A minibinder against a bacterial toxin 50 domain

The binder covered a stretch of beta strands and adjoining loops on a bacterial toxin 50 domain-containing protein from Eubacteriales. On this surface, leucine, isoleucine and tyrosine side chains lay among serines, asparagines and basic residues. All structures and changes in binding described here were computed, and none was measured.

Target sequence, possibly one domain of the protein: MGHGYKGDTGHHHSITENLSSLTSSYDYYNGYFGKKGQGRDYVRNITSADPVKIAQDFYDKAAHGGIELPMSNGKGHYTKMKDGSILSYREVSSSDGTPAVEINIKKSTNHGGIKYQKIHFVKGR

Starting binder, 94 residues: MKLKEAVKLLKELVKKYEKKKGKKLKFKIIKAGKTDLMKFVRFKINKDEYAIDLIPGEPPAIISKDGPGEDEMVTVEYNKKEIKKFLEELIEEV

This is the structural model for those sequences.
Amino acid sequence: MGHGYKGDTGHHHSITENLSSLTSSYDYYNGYFGKKGQGRDYVRNITSADPVKIAQDFYDKAAHGGIELPMSNGKGHYTKMKDGSILSYREVSSSDGTPAVEINIKKSTNHGGIKYQKIHFVKGR
Amino acid sequence: MKLKEAVKLLKELVKKYEKKKGKKLKFKIIKAGKTDLMKFVRFKINKDEYAIDLIPGEPPAIISKDGPGEDEMVTVEYNKKEIKKFLEELIEEV
């Protein structure tokens, strides 16, 4: 895997610019993807037959046009977006071992209503 | 911020918290170092692991938490004042 900016010929994206590709593939309501998981409203679940593959697809779409860097702890990667938002991907989350994507919205006037959230990708049909 | 300064600050904040609350924390520096991409401090408080990633030329600083609960990642402006303020708040909430 290369860094996120290498394949995008000078195009730099905010997370808002990636929203349509996400919502075309993943349920989205009131700023959140998927269904409410355990605990706080920002904990979300997306169920699929192949959670790792779907988590990577989600992350690739959400982080398109950003600058990707490895986490210092070796547990995954994060991508810095043009608007200051951070996307992170972990194949094995600490809390329950599922693949997870975190959307960390920086205070920005144009993030399209997307809220801070942590999405767990859970095996199902 | 230099790696030694960050480690010293963390130790000072933990001591301050323990004195203020009358409560001991299980605090441990896991690793402080650098790669071609970043400087970092990884540390543990009780069951939670944290990392401070300081990326040259790429502010802000990124602070992540891993533990039995939910993983978190936040950004902090890359200056001593803001990093210190965030770490004070982080330690206070453990």

Each candidate was made from the current lead, the best design up to that point, and compared with it.

Against the target, the M38R and D71S form was predicted to perform worse than the starting design. The binder's Met38 had rested on target Ser72, while its Asp71 formed a salt bridge with target Arg90 and hydrogen-bonded to Ser94. Serine could not replace that charge pairing, but the candidate had no reliable placement, and neither edit could be blamed alone.

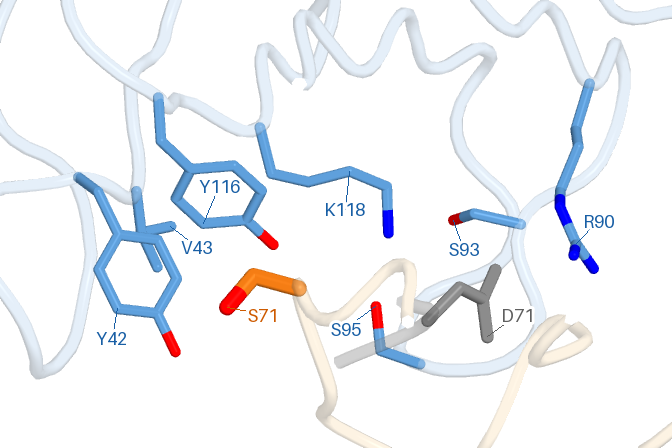
D71S laid onto the earlier pose, with the old side chain gray, the new one orange and target residues, including Arg90 and Lys118, blue. Dashes in these pictures mark polar contacts in a single prediction; a bond that most other predictions lack is treated as absent in the text.

As for R42L with D66E, the binder ended up with about the same predicted binding. Its Leu42 lay against target Asn73, as arginine had, and also against Ser72. Its Asp66 had engaged the target's Asn73, Lys75 and Arg90, whereas Glu66 only grazed Ser94. Neither edit was kept.

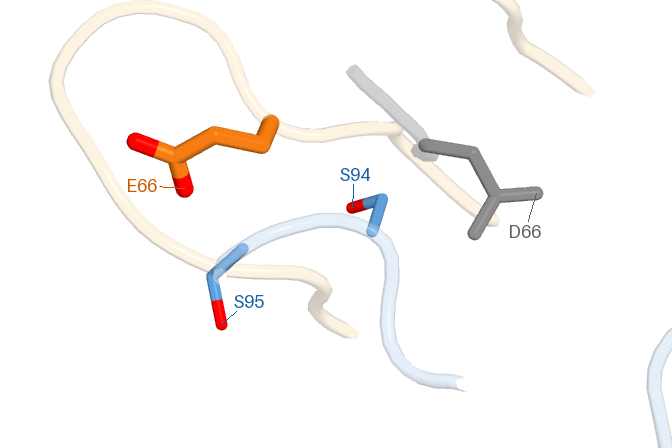
D66E near target Ser94 and Ser95, with the old binder laid onto the new pose.

For the E72R variant, binding was expected to match the current lead's. Both side chains at this binder strand position only brushed the target, near Glu102, which may explain why reversing the charge mattered so little. The edit was set aside.

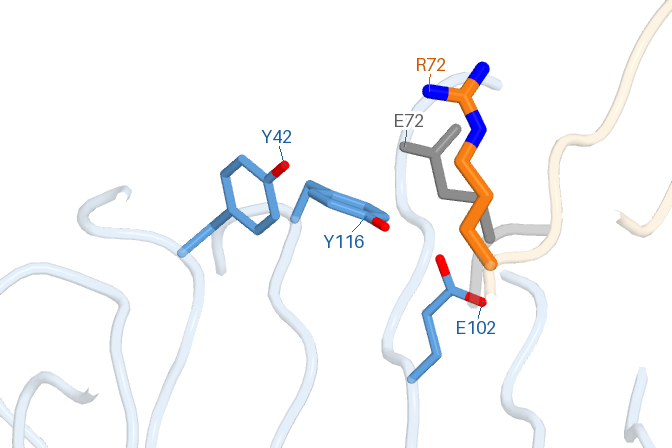
E72R beside target Tyr42, Glu102 and Tyr116.

Modelled with the target, the D66E and M73I variant seemed a stronger binder, and it became the current lead. This time binder Glu66 kept the hydrogen bond to target Asn73 and the salt bridge to Arg90, and lay along Lys75 and Arg90. Binder Ile73 retained the backbone hydrogen bonds to target Glu102 and Asn104 but lost methionine's packing on Met71, Tyr78 and Ser88. Isoleucine's preference for strands may have helped, though the gain could be credited only to the pair.

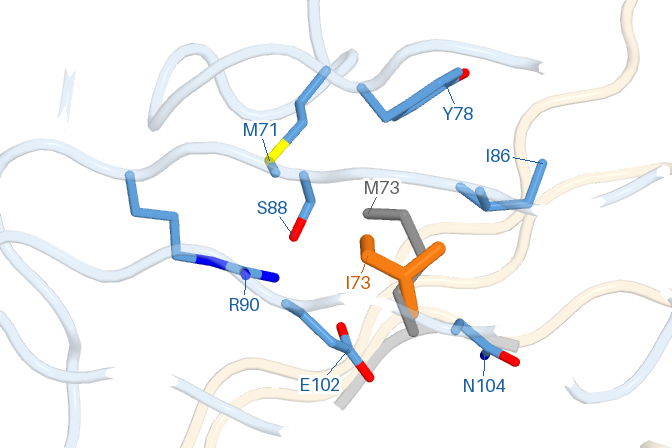
M73I among target Met71, Tyr78, Ile86, Glu102 and Asn104.

Swapped into the current lead, I62L impaired predicted binding. The binder's Ile62 had packed from a strand onto target Tyr78 and Ile86, and with leucine no dependable complex emerged. The two side chains are isomers, so this patch probably selected for shape as well as hydrophobicity.

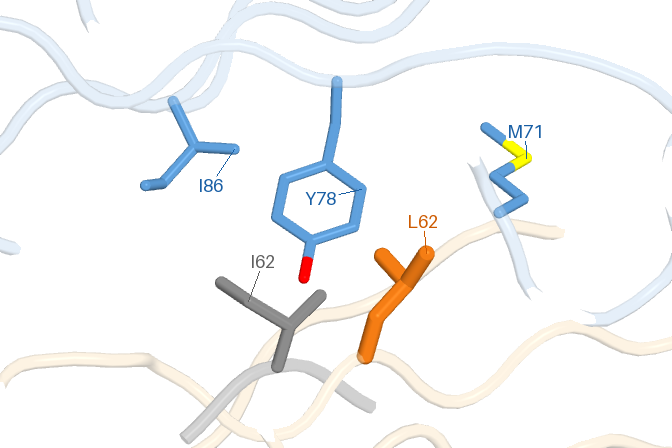
I62L beside target Met71, Tyr78 and Ile86.

When introduced together, D53G and I62L greatly weakened predicted binding, again leaving the placement uncertain. Besides altering the Ile62 packing, this candidate removed the binder's Asp53 side chain, which had hydrogen-bonded to target Ser72 and Tyr78. The drop exceeded that for I62L alone, suggesting that glycine added a cost of its own.

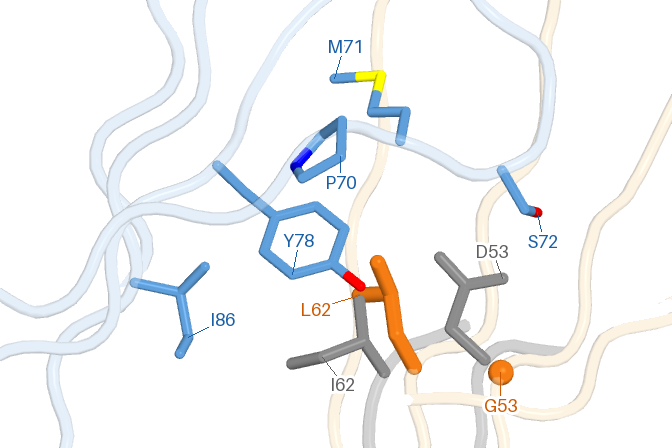
D53G and I62L laid onto the earlier pose, near target Ser72, Tyr78 and Ile86.

The T75E form was predicted to perform worse than the current lead. Binder Thr75 had sat against target Ile86, and the glutamate candidate could not be placed with confidence. A charged group was plausibly a poor neighbor for that nonpolar side chain.

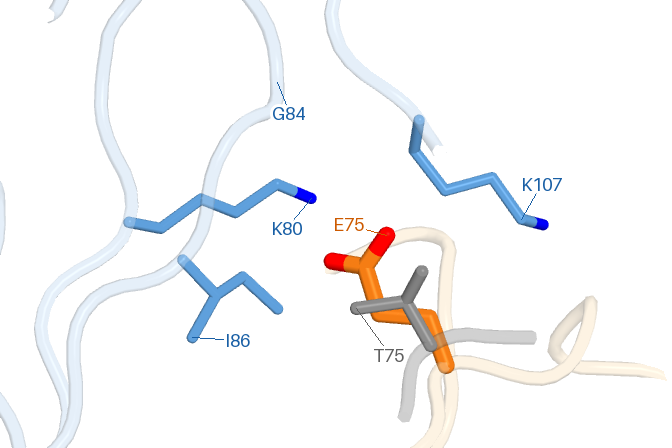
T75E near target Lys80, Ile86 and Lys107.

With E66H, the binder ended up binding less well in the model. Its histidine still hydrogen-bonded to target Asn73, but glutamate's salt bridge to Arg90 and its packing on Lys75 and Arg90 were gone. This basic site apparently called for a negative charge.

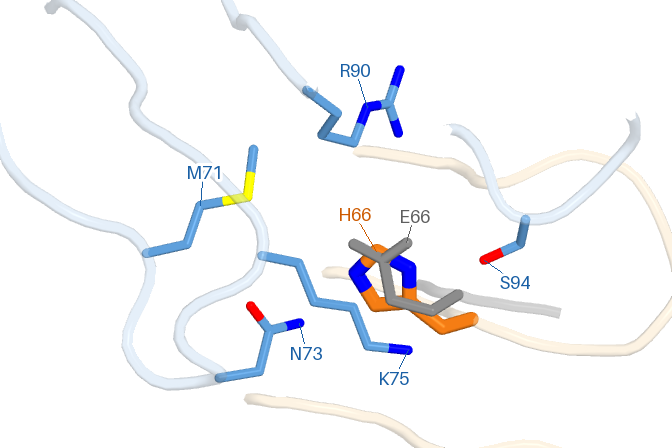
E66H near target Asn73, Lys75 and Arg90.

For the F40L variant, expected binding was far weaker than the current lead's. The binder's Phe40 had lain against Ser72 in a target loop, and leucine gave no trustworthy complex. So modest a contact hardly explained the loss, although the ring may also have supported the binder's own fold.

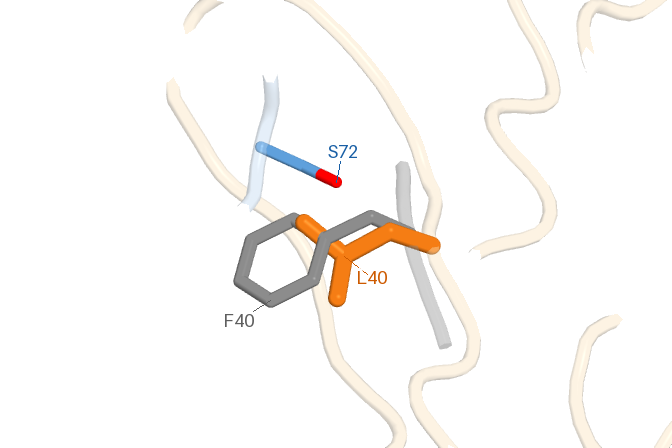
F40L beside target Ser72.

In the modelled complex, the D53I variant appeared to be a weaker binder. Isoleucine could not make aspartate's hydrogen bonds to target Ser72 and Tyr78, and it settled on Leu69 and Pro70 instead. The binder shifted, its Leu37 leaving those two residues for the target's Gly4, Tyr5 and Ile67. Together with the glycine result, this suggested that the polar bonds held the binder in register.

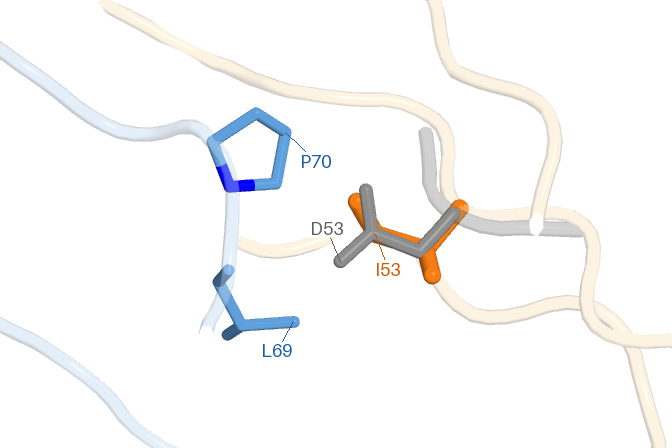
D53I near target Leu69 and Pro70, with the old binder laid onto the new pose.

Placed in the current lead, E72Y boosted predicted binding and was carried forward. Like glutamate, the tyrosine made only glancing contact with target Arg90 and Glu102. Next door, however, binder Asp71 gained a hydrogen bond to the backbone of target Ser95 and a salt bridge to Lys118, while binder Glu70 lost its bond to target His120. Since arginine had brought no gain, shedding the negative charge seemed an insufficient explanation, and the aromatic residue may have steadied the strand.

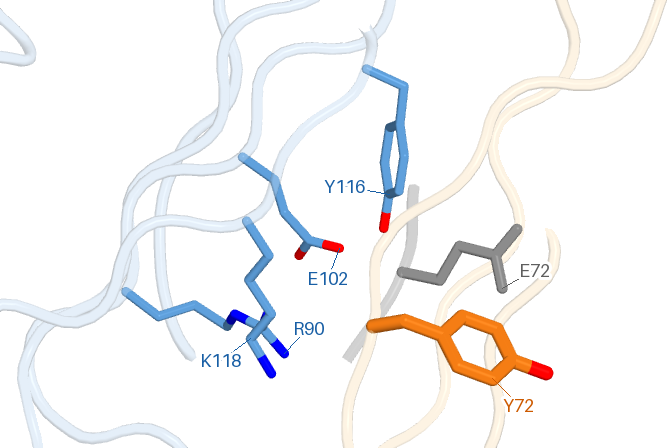
E72Y among target Arg90, Glu102, Tyr116 and Lys118.

When introduced into this binder, P60E improved predicted binding, giving a new current lead. Proline had scarcely reached target Ile86, whereas glutamate formed a salt bridge with Lys107. The binder's Thr75 also gained a backbone hydrogen bond to that lysine, and its Ile73 now packed on target Tyr78. The charge pair seemed to draw this edge of the interface together.

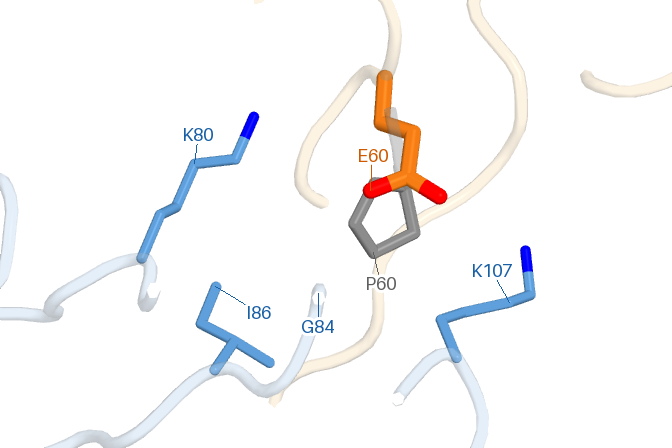
P60E near target Lys80, Ile86 and Lys107.

Against the target, the T75D form was computed to perform far worse than the current lead. Aspartate kept threonine's contacts with target Ile86 and Lys107 and added a salt bridge to the lysine. Yet binder Glu60 lost its own bridge to that residue, and binder Ile62 came off Ile86. The two acids may have competed, but glutamate at position 75 had also fared poorly before Glu60 was present, pointing to a broader intolerance of negative charge there.

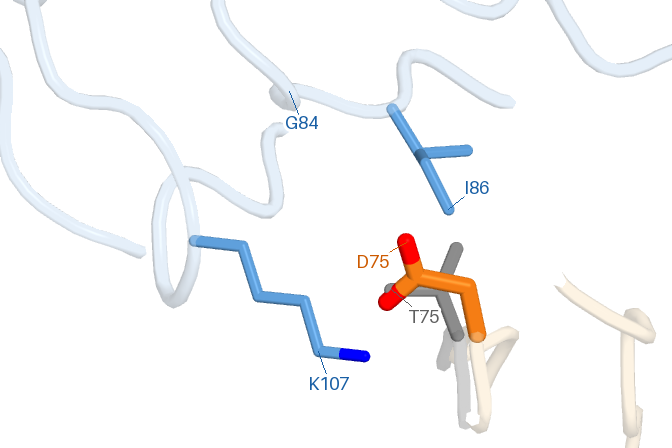
T75D beside target Gly84, Ile86 and Lys107.

As for K65R, predicted binding stayed about the same, and the edit was not retained. Both basic side chains lay at the fringe of the interface, hardly touching target Arg90. Polar contacts made by the binder's Glu70 and Asp71 rearranged without evident net benefit.

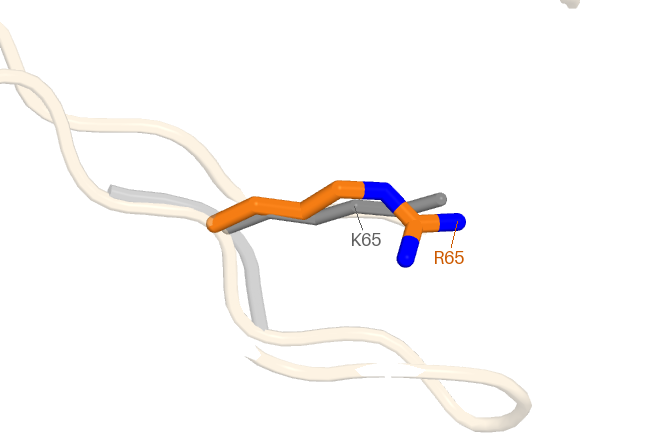
K65R, with no target residue close enough to be drawn.

For the L37I variant, binding was expected to fall far below the current lead's. From a binder loop, leucine had packed on target Leu69 and Pro70, which isoleucine only skimmed. Binder Glu60 also switched from target Lys107 to Lys106. Branching closer to the backbone probably spoiled the fit and unsettled the wider interface.

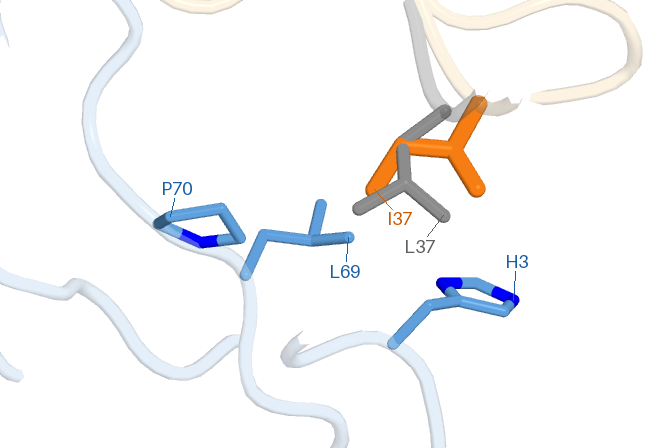
L37I near target His3, Leu69 and Pro70.

Modelled in complex, the P68A variant looked a much weaker binder. Its loop proline had only lightly touched target Ser94 and Ser95, and alanine made no lasting contact. Nearby, binder Glu66 traded its hydrogen bond to target Asn73 for one to Ser94. Proline's rigidity may have shaped the loop so that its neighbors met their partners.

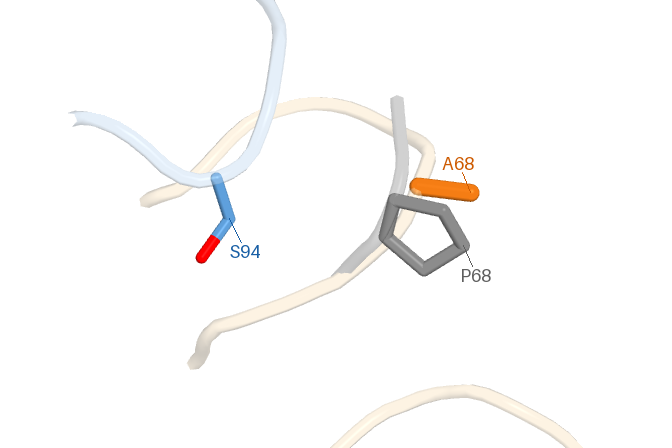
P68A beside target Ser94.

Swapped into the current lead, E60F impaired computed binding. The ring packed on target Lys80, but the salt bridge to Lys107 disappeared, as did binder Thr75's backbone bond to that lysine. With both proline and phenylalanine trailing glutamate, the advantage seemed to lie in the charge.

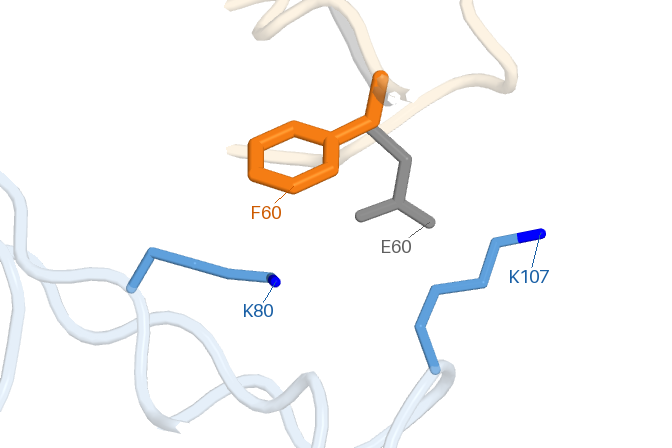
E60F near target Lys80 and Lys107.

When introduced into the binder, E49A sharply reduced predicted binding. Glutamate had just grazed target Asn73, and alanine made no steady contact. Binder Asp53 and Ile62 also lost packing on target Tyr78 and Ile86, respectively, but the local contacts did not account for so large an effect.

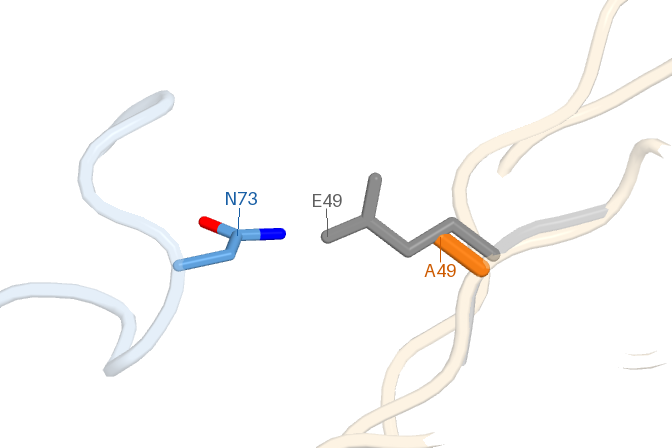
E49A beside target Asn73.

The best design overall carried P60E, D66E, E72Y and M73I. It had a confidently modelled interface and was predicted to bind far better than the starting binder.

Final sequence: MKLKEAVKLLKELVKKYEKKKGKKLKFKIIKAGKTDLMKFVRFKINKDEYAIDLIPGEPEAIISKEGPGEDYIVTVEYNKKEIKKFLEELIEEV

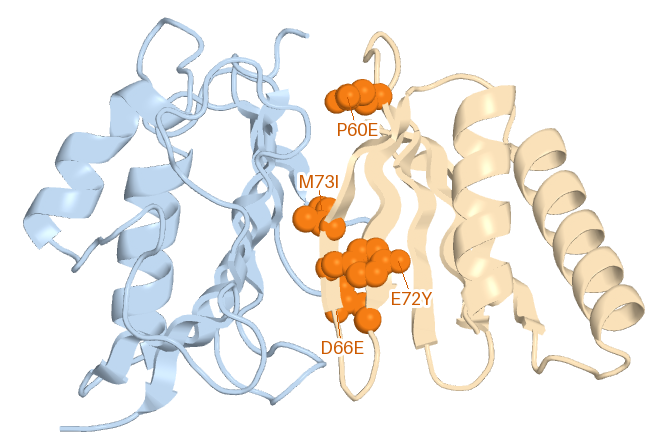
The whole final complex, with the target pale blue, the binder pale orange and the side chains that differ from the start shown as orange spheres.

The predictions favored a binder with closely fitted nonpolar side chains: Leu37 on target Leu69 and Pro70, Phe40 on Ser72, and Ile62 on Tyr78 and Ile86. The binder's Ile73 and uncharged Thr75 joined the packing on Ile86 while their backbones hydrogen-bonded to the target. Around these, the predictions favored acids with definite partners: binder Asp53 for target Ser72 and Tyr78, Glu60 for Lys107, and Glu66 for Asn73 and Arg90. Binder Asp71, never edited alone, tied down the target's Ser94 and Ser95 loop, with tyrosine preferred beside it at position 72.

The changes to avoid, by the same predictions, were exchanging leucine and isoleucine at binder position 37 or 62, replacing the ring at 40, removing the acid at 53, 60 or 66, and adding one at 75. The binder's Glu49 and Pro68 were also best preserved, however little they touched the target.